# Design review: a minibinder against a Streptomycetaceae polyketide cyclase/dehydrase/lipid transport protein

The target was a polyketide cyclase/dehydrase/lipid transport protein from Streptomycetaceae.

Target sequence: MTVVAFSLVSALTQSGVMEVLTDFSAGRPAAWPGIDADHFQVHGQGDGWAEVTEGTAAAWERARYDWEPGGDRVTITTLDSKLFGPGGGWVFQLTPQGERTLVEVQLTRTPGTLKQKLLASLLPVVGPSQLRKSFAGPLKSHP

Starting binder sequence: SSERERARRALVRFFRGFDNPDEFVALFRRRDDDGDRDDRREFVEIWESLLGGPGGAPLSEEQQRVFVRFLREILEALERAARRRRR

The predicted pose of the binder on its target:
């Protein structure tokens, strides 16, 4: 099990960040560089939850999103993925900073194979910079 | 220390946990053949999958090349060091 944590500051309000994270409309792939339209499917959704498959041909996963409407936290649990088994996922914890939002991000991965474990050992070191770049557009954060 | 040096130390720490370092020699085929190309593709896919979901973005071809070269260089250096200790 590998855990990565970092933070970024979004120009959006807390409710604005929550809306971006929990928008599962057909526009979601265009907003997130890690999601191709060909690899985006909503399996179900309701108040405070969604189950989706999202990603790319190389890097898709099926995940369960959970949050409280009007809340400050989104939890994403990996149910299945192209290369990993279930377990792990993302946590986004939000704290208002005036009209901006501090976004604390935690990613947990459960590598199974030796090659996966090897590369996962690099994730805490080099992952945060790459993830901040990926999130800069969708979350309106500074690069 | 630089991001490269921190990454190197993470790999060293990972490899210290193994009783038989020769198992890692088998992870990397050093010859330029179909196996070498398959290994490069596999490592890029694993890396993109580790970042996958809303956070992932595909690496450009140049980023992929740089990533694979860096990983290979570090692991080959660790392999050479392990062979010396065995002797």
């Amino acid at each position: 099990m590998t855990v990565v944590a970092f933070s970024l500051v979004s120009a959006l309000t807390q409710s604005g960040v929550m809306e971006v994270l929990t928008d599962f409309s057909a526009g979601r792939p265009a907003a997130w560089p890690g999601i191709d339209a060909d690899h985006f499917q909503v399996h179900g959704q309701g108040d405070g939850w969604a189950e989706v498959t999202e990603g790319t041909a190389a890097a898709w996963e099926r995940a369960r999103y959970d949050w409280e409407p009007g809340g400050d936290r989104v939890t994403i649990t990996t149910l299945d993925s192209k290369l990993f088994g279930p377990g792990g996922g993302w946590v986004f914890q939000l704290t208002p900073q005036g009209e901006r939002t501090l976004v604390e991000v935690q990613l947990t991965r459960t590598p199974g194979t030796l090659k996966q474990k090897l590369l996962a050992s690099l994730l805490p070191v080099v992952g945060p910079s790459q993830l901040r770049k990926s999130f800069a557009g969708p979350l309106k954060s500074h690069p | 220390s630089s991001e490269r040096e921190r990454a190197r130390r993470a790999l060293v720490r990972f490899f210290r946990g193994f009783d038989n370092p020769d198992e890692f020699v088998a992870l990397f085929r050093r010859r330029d053949d179909d196996g070498d190309r398959d290994d490069r593709r596999e490592f890029v896919e694993i890396w993109e999958s580790l970042l996958g979901g809303p956070g992932g973005a595909p690496l450009s071809e140049e980023q992929q090349r740089v990533f694979v070269r860096f990983l290979r260089e570090i692991l080959e250096a660790l392999e050479r060091a392990a062979r010396r200790r065995r002797r």

All structures and outcomes described here are computed predictions, unverified by experiment.

## Trial 1

The starting binder, serving as the first template, received F to S at position 28, I to N at position 46 and S to Y at position 49. Seemingly, the variant's predicted affinity was far lower than the template's.

In the binder, F28 of helix 2 had covered target L118. On helix 3, I46 had rested against target K115, Q116 and L119, and S49 against target L83 and F84. The variant could not be placed reliably, so its contacts were unknown. Lost hydrophobic surface and crowding by tyrosine were both plausible causes. The template was kept.

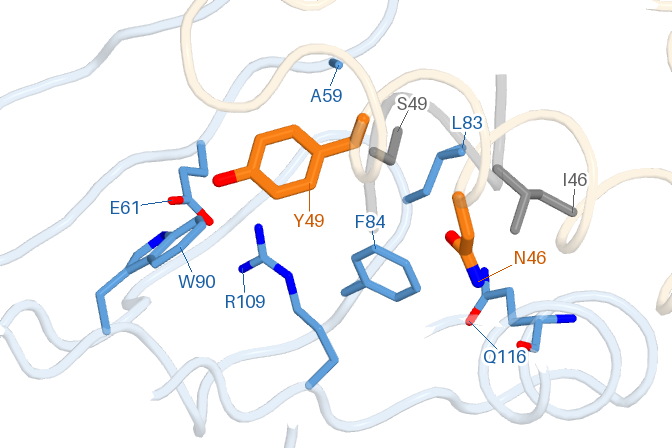
S to Y at position 49 and I to N at position 46, overlaid on the template's pose near target L83, F84 and Q116, with old side chains gray, new ones orange and target residues blue. Dashes in these pictures mark polar contacts in a single prediction; the text goes by what most predictions agree on, which may be fewer bonds.

## Trial 2

With E to T at position 3, E to I at position 48 and L to H at position 59, the modelled complex seemed more loosely bound.

Binder E3, in helix 1, had leaned on target V126, which the shorter threonine only grazed. Binder I48 lost the glutamate's faint contact with target A58 and A59, and loop residue H59 lost the leucine's with target Q130. Binder F15 also left target L118. These small losses may have added up, and the changes were dropped.

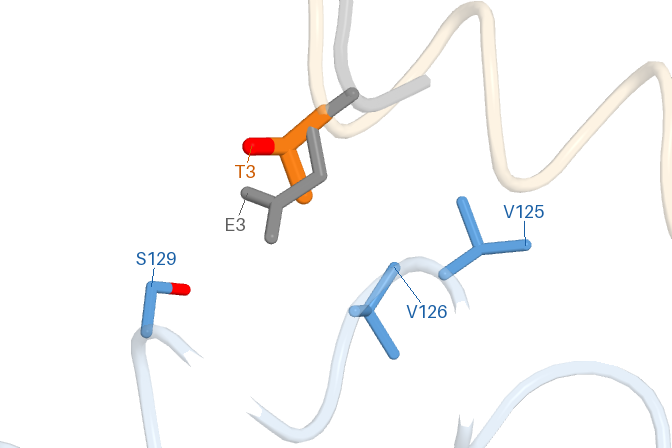
E to T at position 3, beside target V125, V126 and S129.

## Trial 3

The substitutions F to I at position 24, F to W at position 43 and G to S at position 56 enhanced predicted affinity for the target.

Binder W43, in helix 3, lay against target K115 and L119 as the phenylalanine had, and its larger ring may have covered them better. Binder I24 lost steady contact with target L114, and S56 gave up a backbone hydrogen bond to target G34, while nearby binder P54 and P58 reached target I35 and T56, respectively. No change could be credited alone, and all three entered the template.

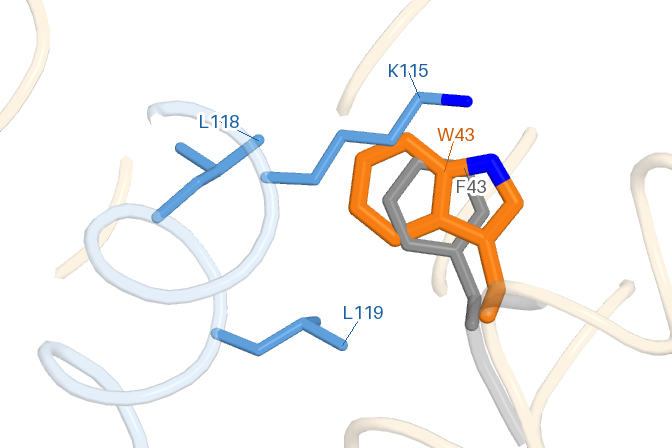
F to W at position 43, beside target K115, L118 and L119.

## Trial 4

Here E to R at position 42, E to V at position 48 and L to Q at position 71 were examined. Predicted binding was greatly diminished by them.

No dependable structure of the complex emerged. Binder E42 had formed a salt bridge with target K115, so arginine probably replaced attraction with repulsion. Glutamine made a polar site of binder L71, which had met target L119 from helix 4. Binder E48 had only brushed target A58 and A59. The template stood.

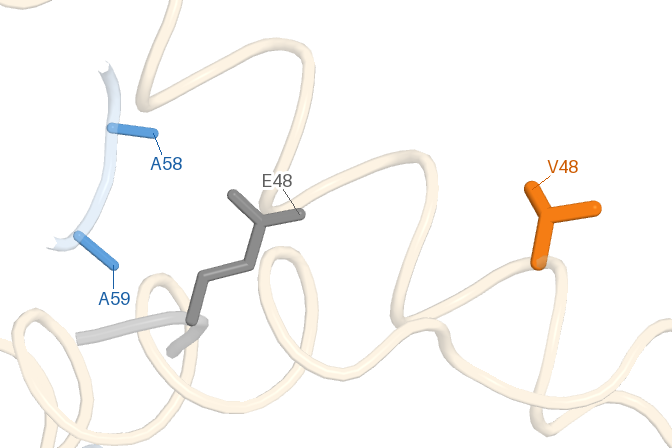
E to V at position 48, overlaid on the template's pose near target A58 and A59.

## Trial 5

The variant with W to V at position 43 and L to Q at position 50 showed much poorer predicted binding.

Binder V43 still reached target L119 but no longer K115. Binder L50 had nestled among target F84, R109, L119, A120 and L123. Glutamine hydrogen-bonded to the backbone of target A120 but lost the packing against R109 and L119, and that bond may not have repaid burying an amide in a largely hydrophobic pocket. Neither change was kept.

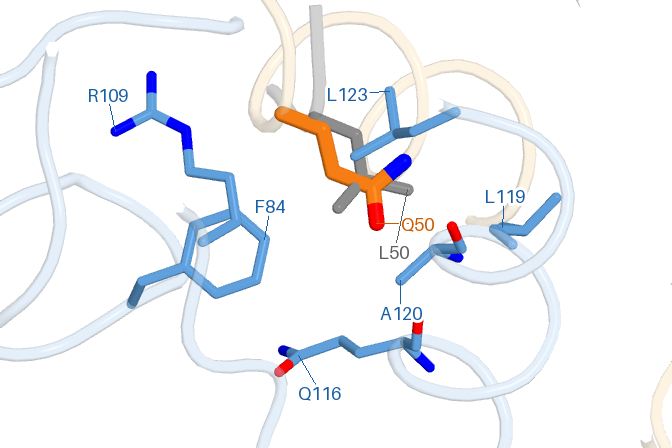
L to Q at position 50, among target F84, R109, L119, A120 and L123.

## Trial 6

Given A to M at position 7 and V to L at position 68, the variant was expected to surpass the template in binding the target.

In binder helix 1, A7 had scarcely reached the target, whereas the long, nonpolar methionine settled against target V125 and V126. Binder position 68 made no steady contact before or after. Elsewhere, binder L78 gained target L118 as binder L11 lost it. Methionine offered the more direct explanation, although the leucine could have adjusted helix 4. Both were carried forward.

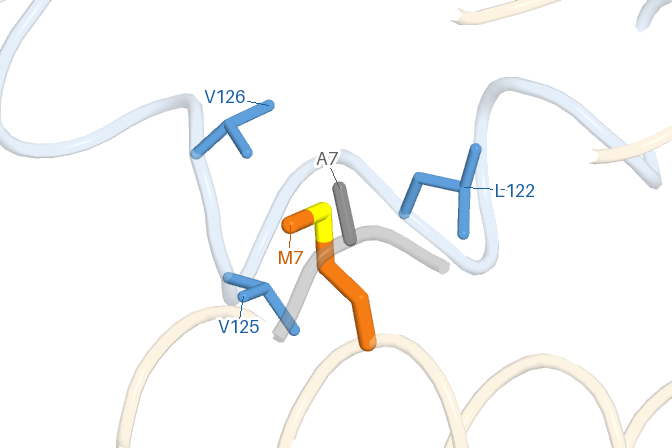
A to M at position 7, beside target L122, V125 and V126.

## Trial 7

This trial combined F to N at position 14 with L to I at position 50. The variant's computed affinity, compared with the template's, appeared lower.

Binder F14 had spanned target L114, K117, L118 and S121, and the small, polar asparagine kept only S121. Binder I50 held most of the leucine's contacts but stopped packing against target R109, while binder W47 and L51 lost target L123. Either the missing ring or isoleucine's different branching could have been responsible. The template was unchanged.

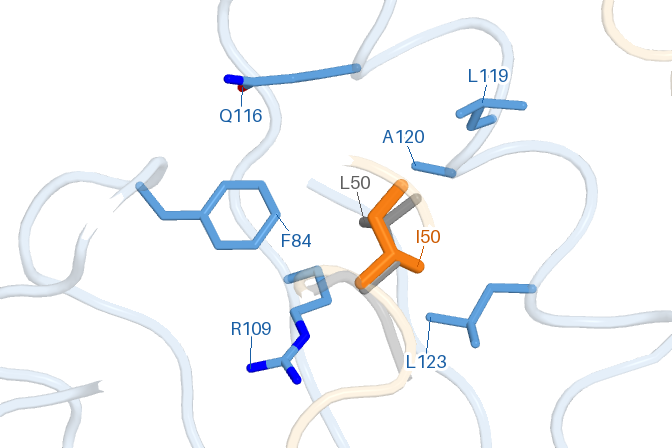
L to I at position 50, among target F84, R109, L119, A120 and L123.

## Trial 8

With D to P at position 39 and S to P at position 49, the complex was predicted to be far more loosely bound.

Binder D39 had formed a salt bridge with target K115, and binder S49 had hydrogen-bonded to target A58 and R109. The variant found no convincing placement. Proline lacks the backbone hydrogen that a helix relies on, so these changes probably distorted helix 3 as well as removing polar side chains. Both were discarded.

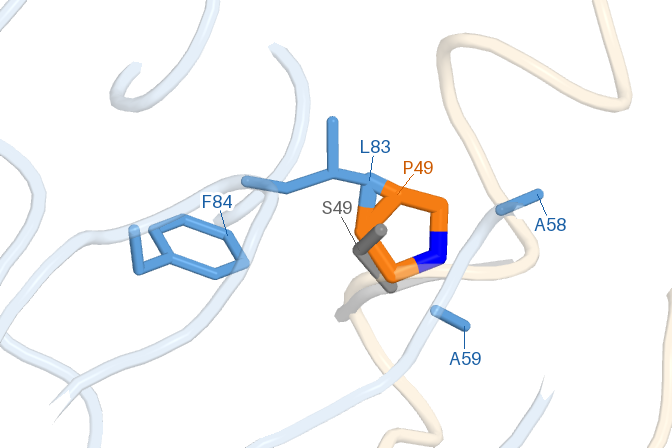
S to P at position 49, near target A58, A59, L83 and F84.

## Trial 9

The substitutions S to A at position 49 and L to F at position 51 were roughly neutral for predicted affinity.

Near the end of binder helix 3, L51 had touched target L123 and L131. Phenylalanine spread across target L119, L122, L123, V126, G127 and Q130. Binder A49 kept target F84 but lost L83 and the hydrogen bonds to A58 and R109. A gain and a loss may have cancelled, and the template stayed.

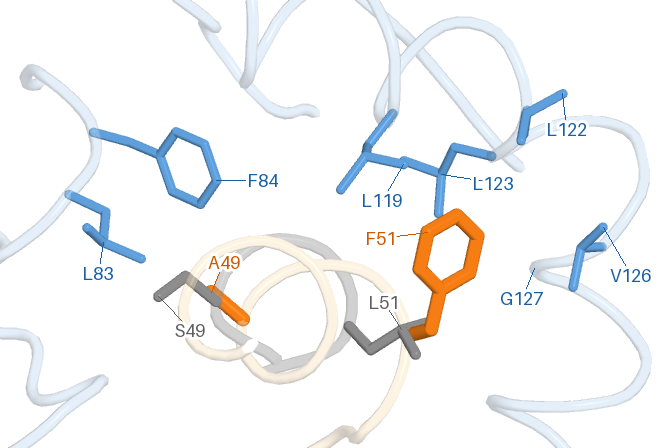
L to F at position 51 and S to A at position 49, with target F84, L122, L123 and V126.

## Trial 10

Here L to F at position 51 was examined with L to A at position 75. Modelled binding was enhanced by the pair.

Binder F51 again lay along the target's helical surface, at L122, L123, V126, G127 and Q130, this time with binder S49 intact. In helix 4, A75 surrendered only a marginal contact with target L118, which binder L11 regained. The ring's broad coverage was the likelier source of the gain, though it was never tested alone. Both changes joined the template.

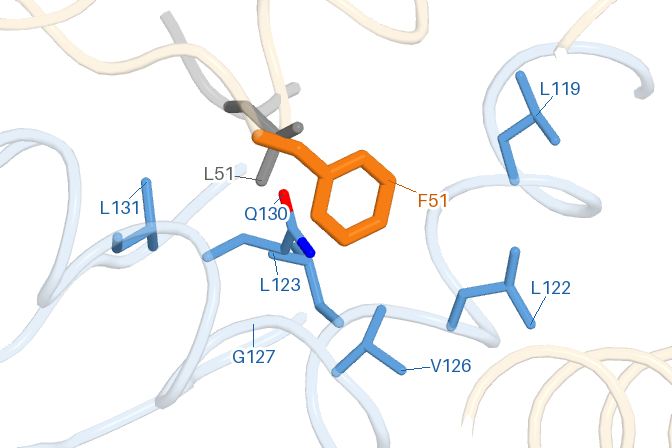
L to F at position 51, against target L122, L123, V126, G127 and Q130.

## Trial 11

The variant with E to K at position 45 and L to R at position 50 showed far poorer computed binding.

Binder E45 had touched target A58 and paired with target K82, which a lysine would be expected to repel. Arginine at binder position 50 would bring a positive charge into the hydrophobic pocket beside target R109. These explanations rested on the old contacts, since the variant's placement was uncertain. The template was retained.

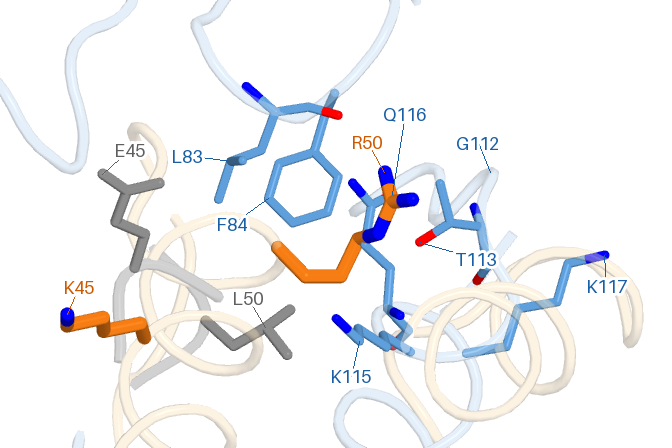
L to R at position 50 and E to K at position 45, overlaid on the template's pose near target L83, F84, K115 and Q116.

## Trial 12

Given L to F at position 50 and P to E at position 54, the variant was expected to fall far short of the template in binding.

Binder F50 kept the leucine's partners and added target Q116, showing no obvious defect. In the binder's loop, P54 had sat against the aromatic target residues W32, W90 and F135. Glutamate preserved the backbone hydrogen bond to target G34 but left those rings and approached the target's own E54, a probable repulsion. The variant was set aside.

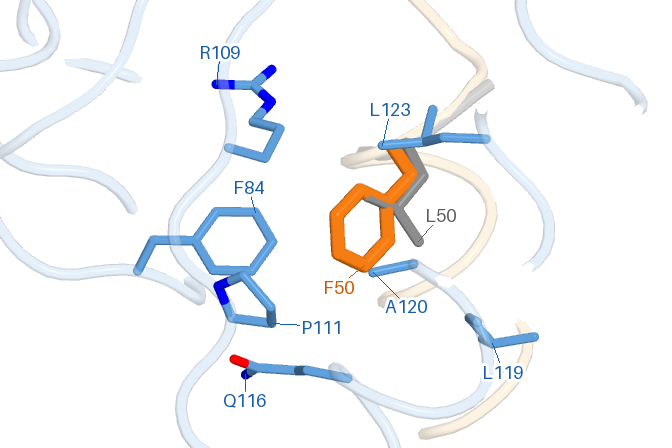
L to F at position 50, among target F84, R109, Q116, L119 and L123.

## Trial 13

F to L at position 28 was paired with L to F at position 50. Seemingly, this variant's modelled affinity was far below the template's.

Binder L28 still met target L118, and binder F50 added target P111 and Q116 to the leucine's contacts, so the contacts did not explain the drop. Because trial 12 shared this phenylalanine, a poor fit of the ring in the pocket was a reasonable suspicion. Neither change was adopted.

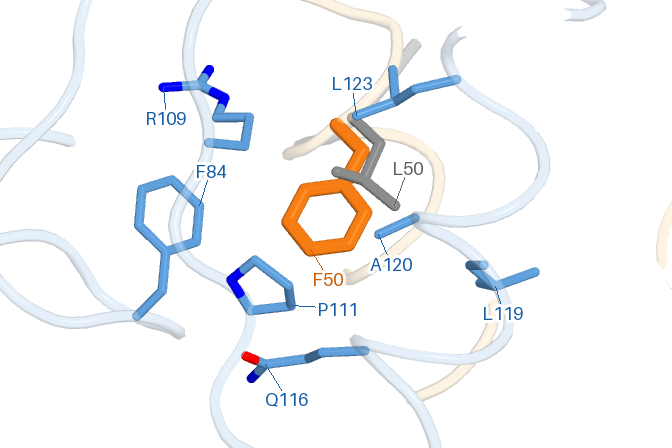
L to F at position 50, with target F84, R109, P111 and Q116.

## Trial 14

With S to L at position 56 and A to W at position 57, the predicted complex seemed much more loosely bound.

In the template's loop, S56 by now hydrogen-bonded to target G34 through its backbone, and to target S134 through both backbone and side chain. Leucine lost these bonds and simply rested against target G34 and T56. Binder W57 reached target Q130, where alanine had skimmed target P33 and G34. The added bulk apparently could not replace the loop's polar anchoring, and the template was kept.

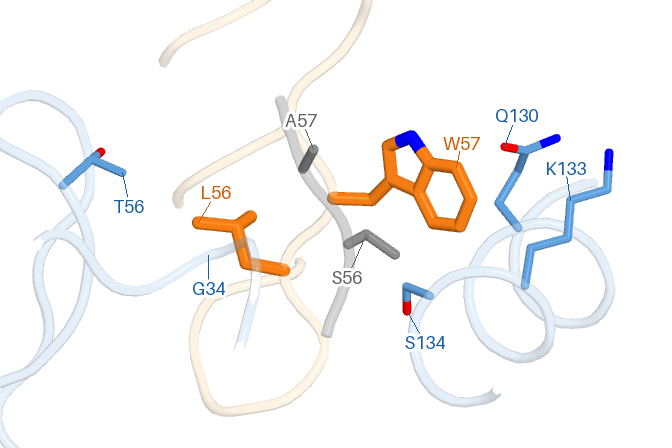
S to L at position 56 and A to W at position 57, with the old binder overlaid on the new pose near target G34, T56, Q130 and S134.

## Trial 15

The substitutions F to I at position 14, F to G at position 28 and F to K at position 67 sharply reduced predicted affinity.

Binder I14 retained only target S121, as asparagine had in trial 7, suggesting that hydrophobicity without the ring's reach was insufficient. Binder G28 lost target L118, and K67 exchanged a slight contact with target L119 for one with Q130. Removing three aromatic side chains may also have loosened the binder's own core. None was carried forward.

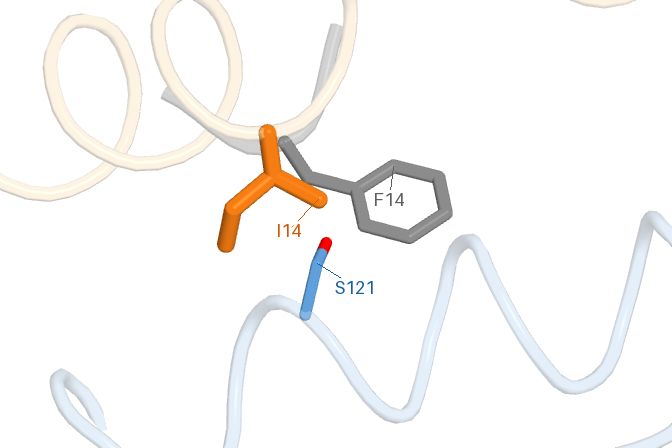
F to I at position 14, with the old binder overlaid on the new pose beside target S121.

## Trial 16

Here E to D at position 45 and F to V at position 51 were examined. Predicted binding was diminished by them.

Binder D45 kept its charge but lost the salt bridge to target K82, probably for lack of length. Binder V51 only grazed target L123, Q130 and L131, giving up the ring's broad contact. Binder G52 and S56 also lost backbone hydrogen bonds to target S134 and G34, respectively. The template remained in place.

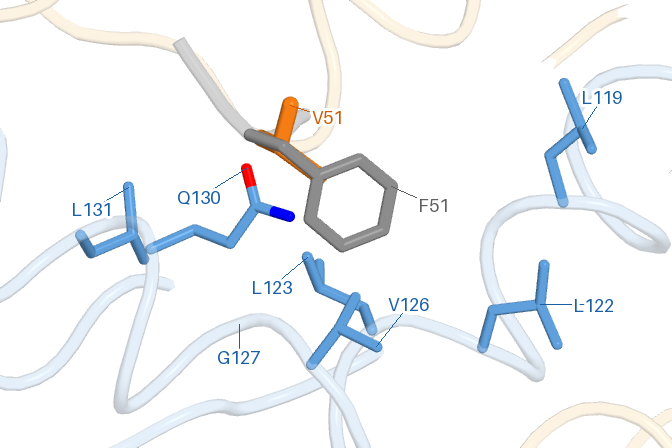
F to V at position 51, near target L122, L123, V126, Q130 and L131.

## The best design

The design from trial 10 was best overall, with a confidently modelled interface and far better predicted binding than the start. It carried M7, I24, W43, F51, S56, L68 and A75.

Final binder sequence: SSERERMRRALVRFFRGFDNPDEIVALFRRRDDDGDRDDRREWVEIWESLFGGPGSAPLSEEQQRVFLRFLREIAEALERAARRRRR

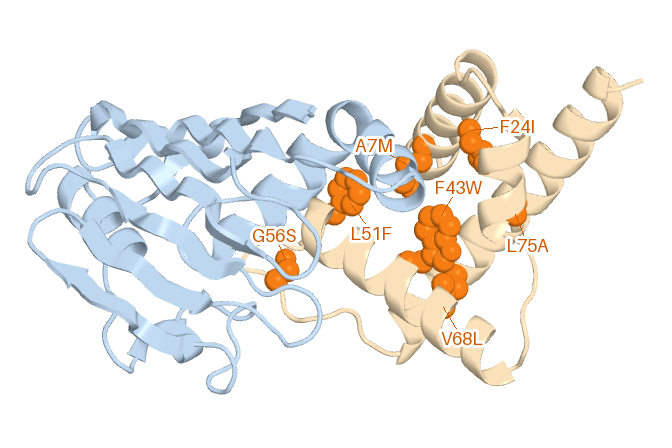
The whole final complex, with the target pale blue, the binder pale orange and side chains that differ from the start as orange spheres.

## What the target wants from a binder

The predictions favored broad hydrophobic coverage of the target's helical stretch from L114 to Q130. Binder F14, F28, W43 and I46 covered the part from target L114 to L119, while a long M7 and an aromatic F51 on the binder covered target L122 and V126. Leucine was favored at binder position 50, in the pocket by target F84 and R109. Variants with glutamine, isoleucine, arginine or phenylalanine there all fared worse, although each carried another change.

Around this core, the predictions favored acidic binder residues: D39 and E42 facing target K115, and a full-length E45 facing target K82. They also favored small, hydrogen-bonding serines at binder positions 49 and 56, and binder P54 against target W32, W90 and F135.

Changes always came in groups, so each preference remained an inference. Taken together, the predictions argued against positive charges opposite the target's lysines, prolines within helix 3, an acid at binder position 54, bulky residues at positions 56 and 57, and smaller or polar replacements for binder F14, F28, W43 and F51.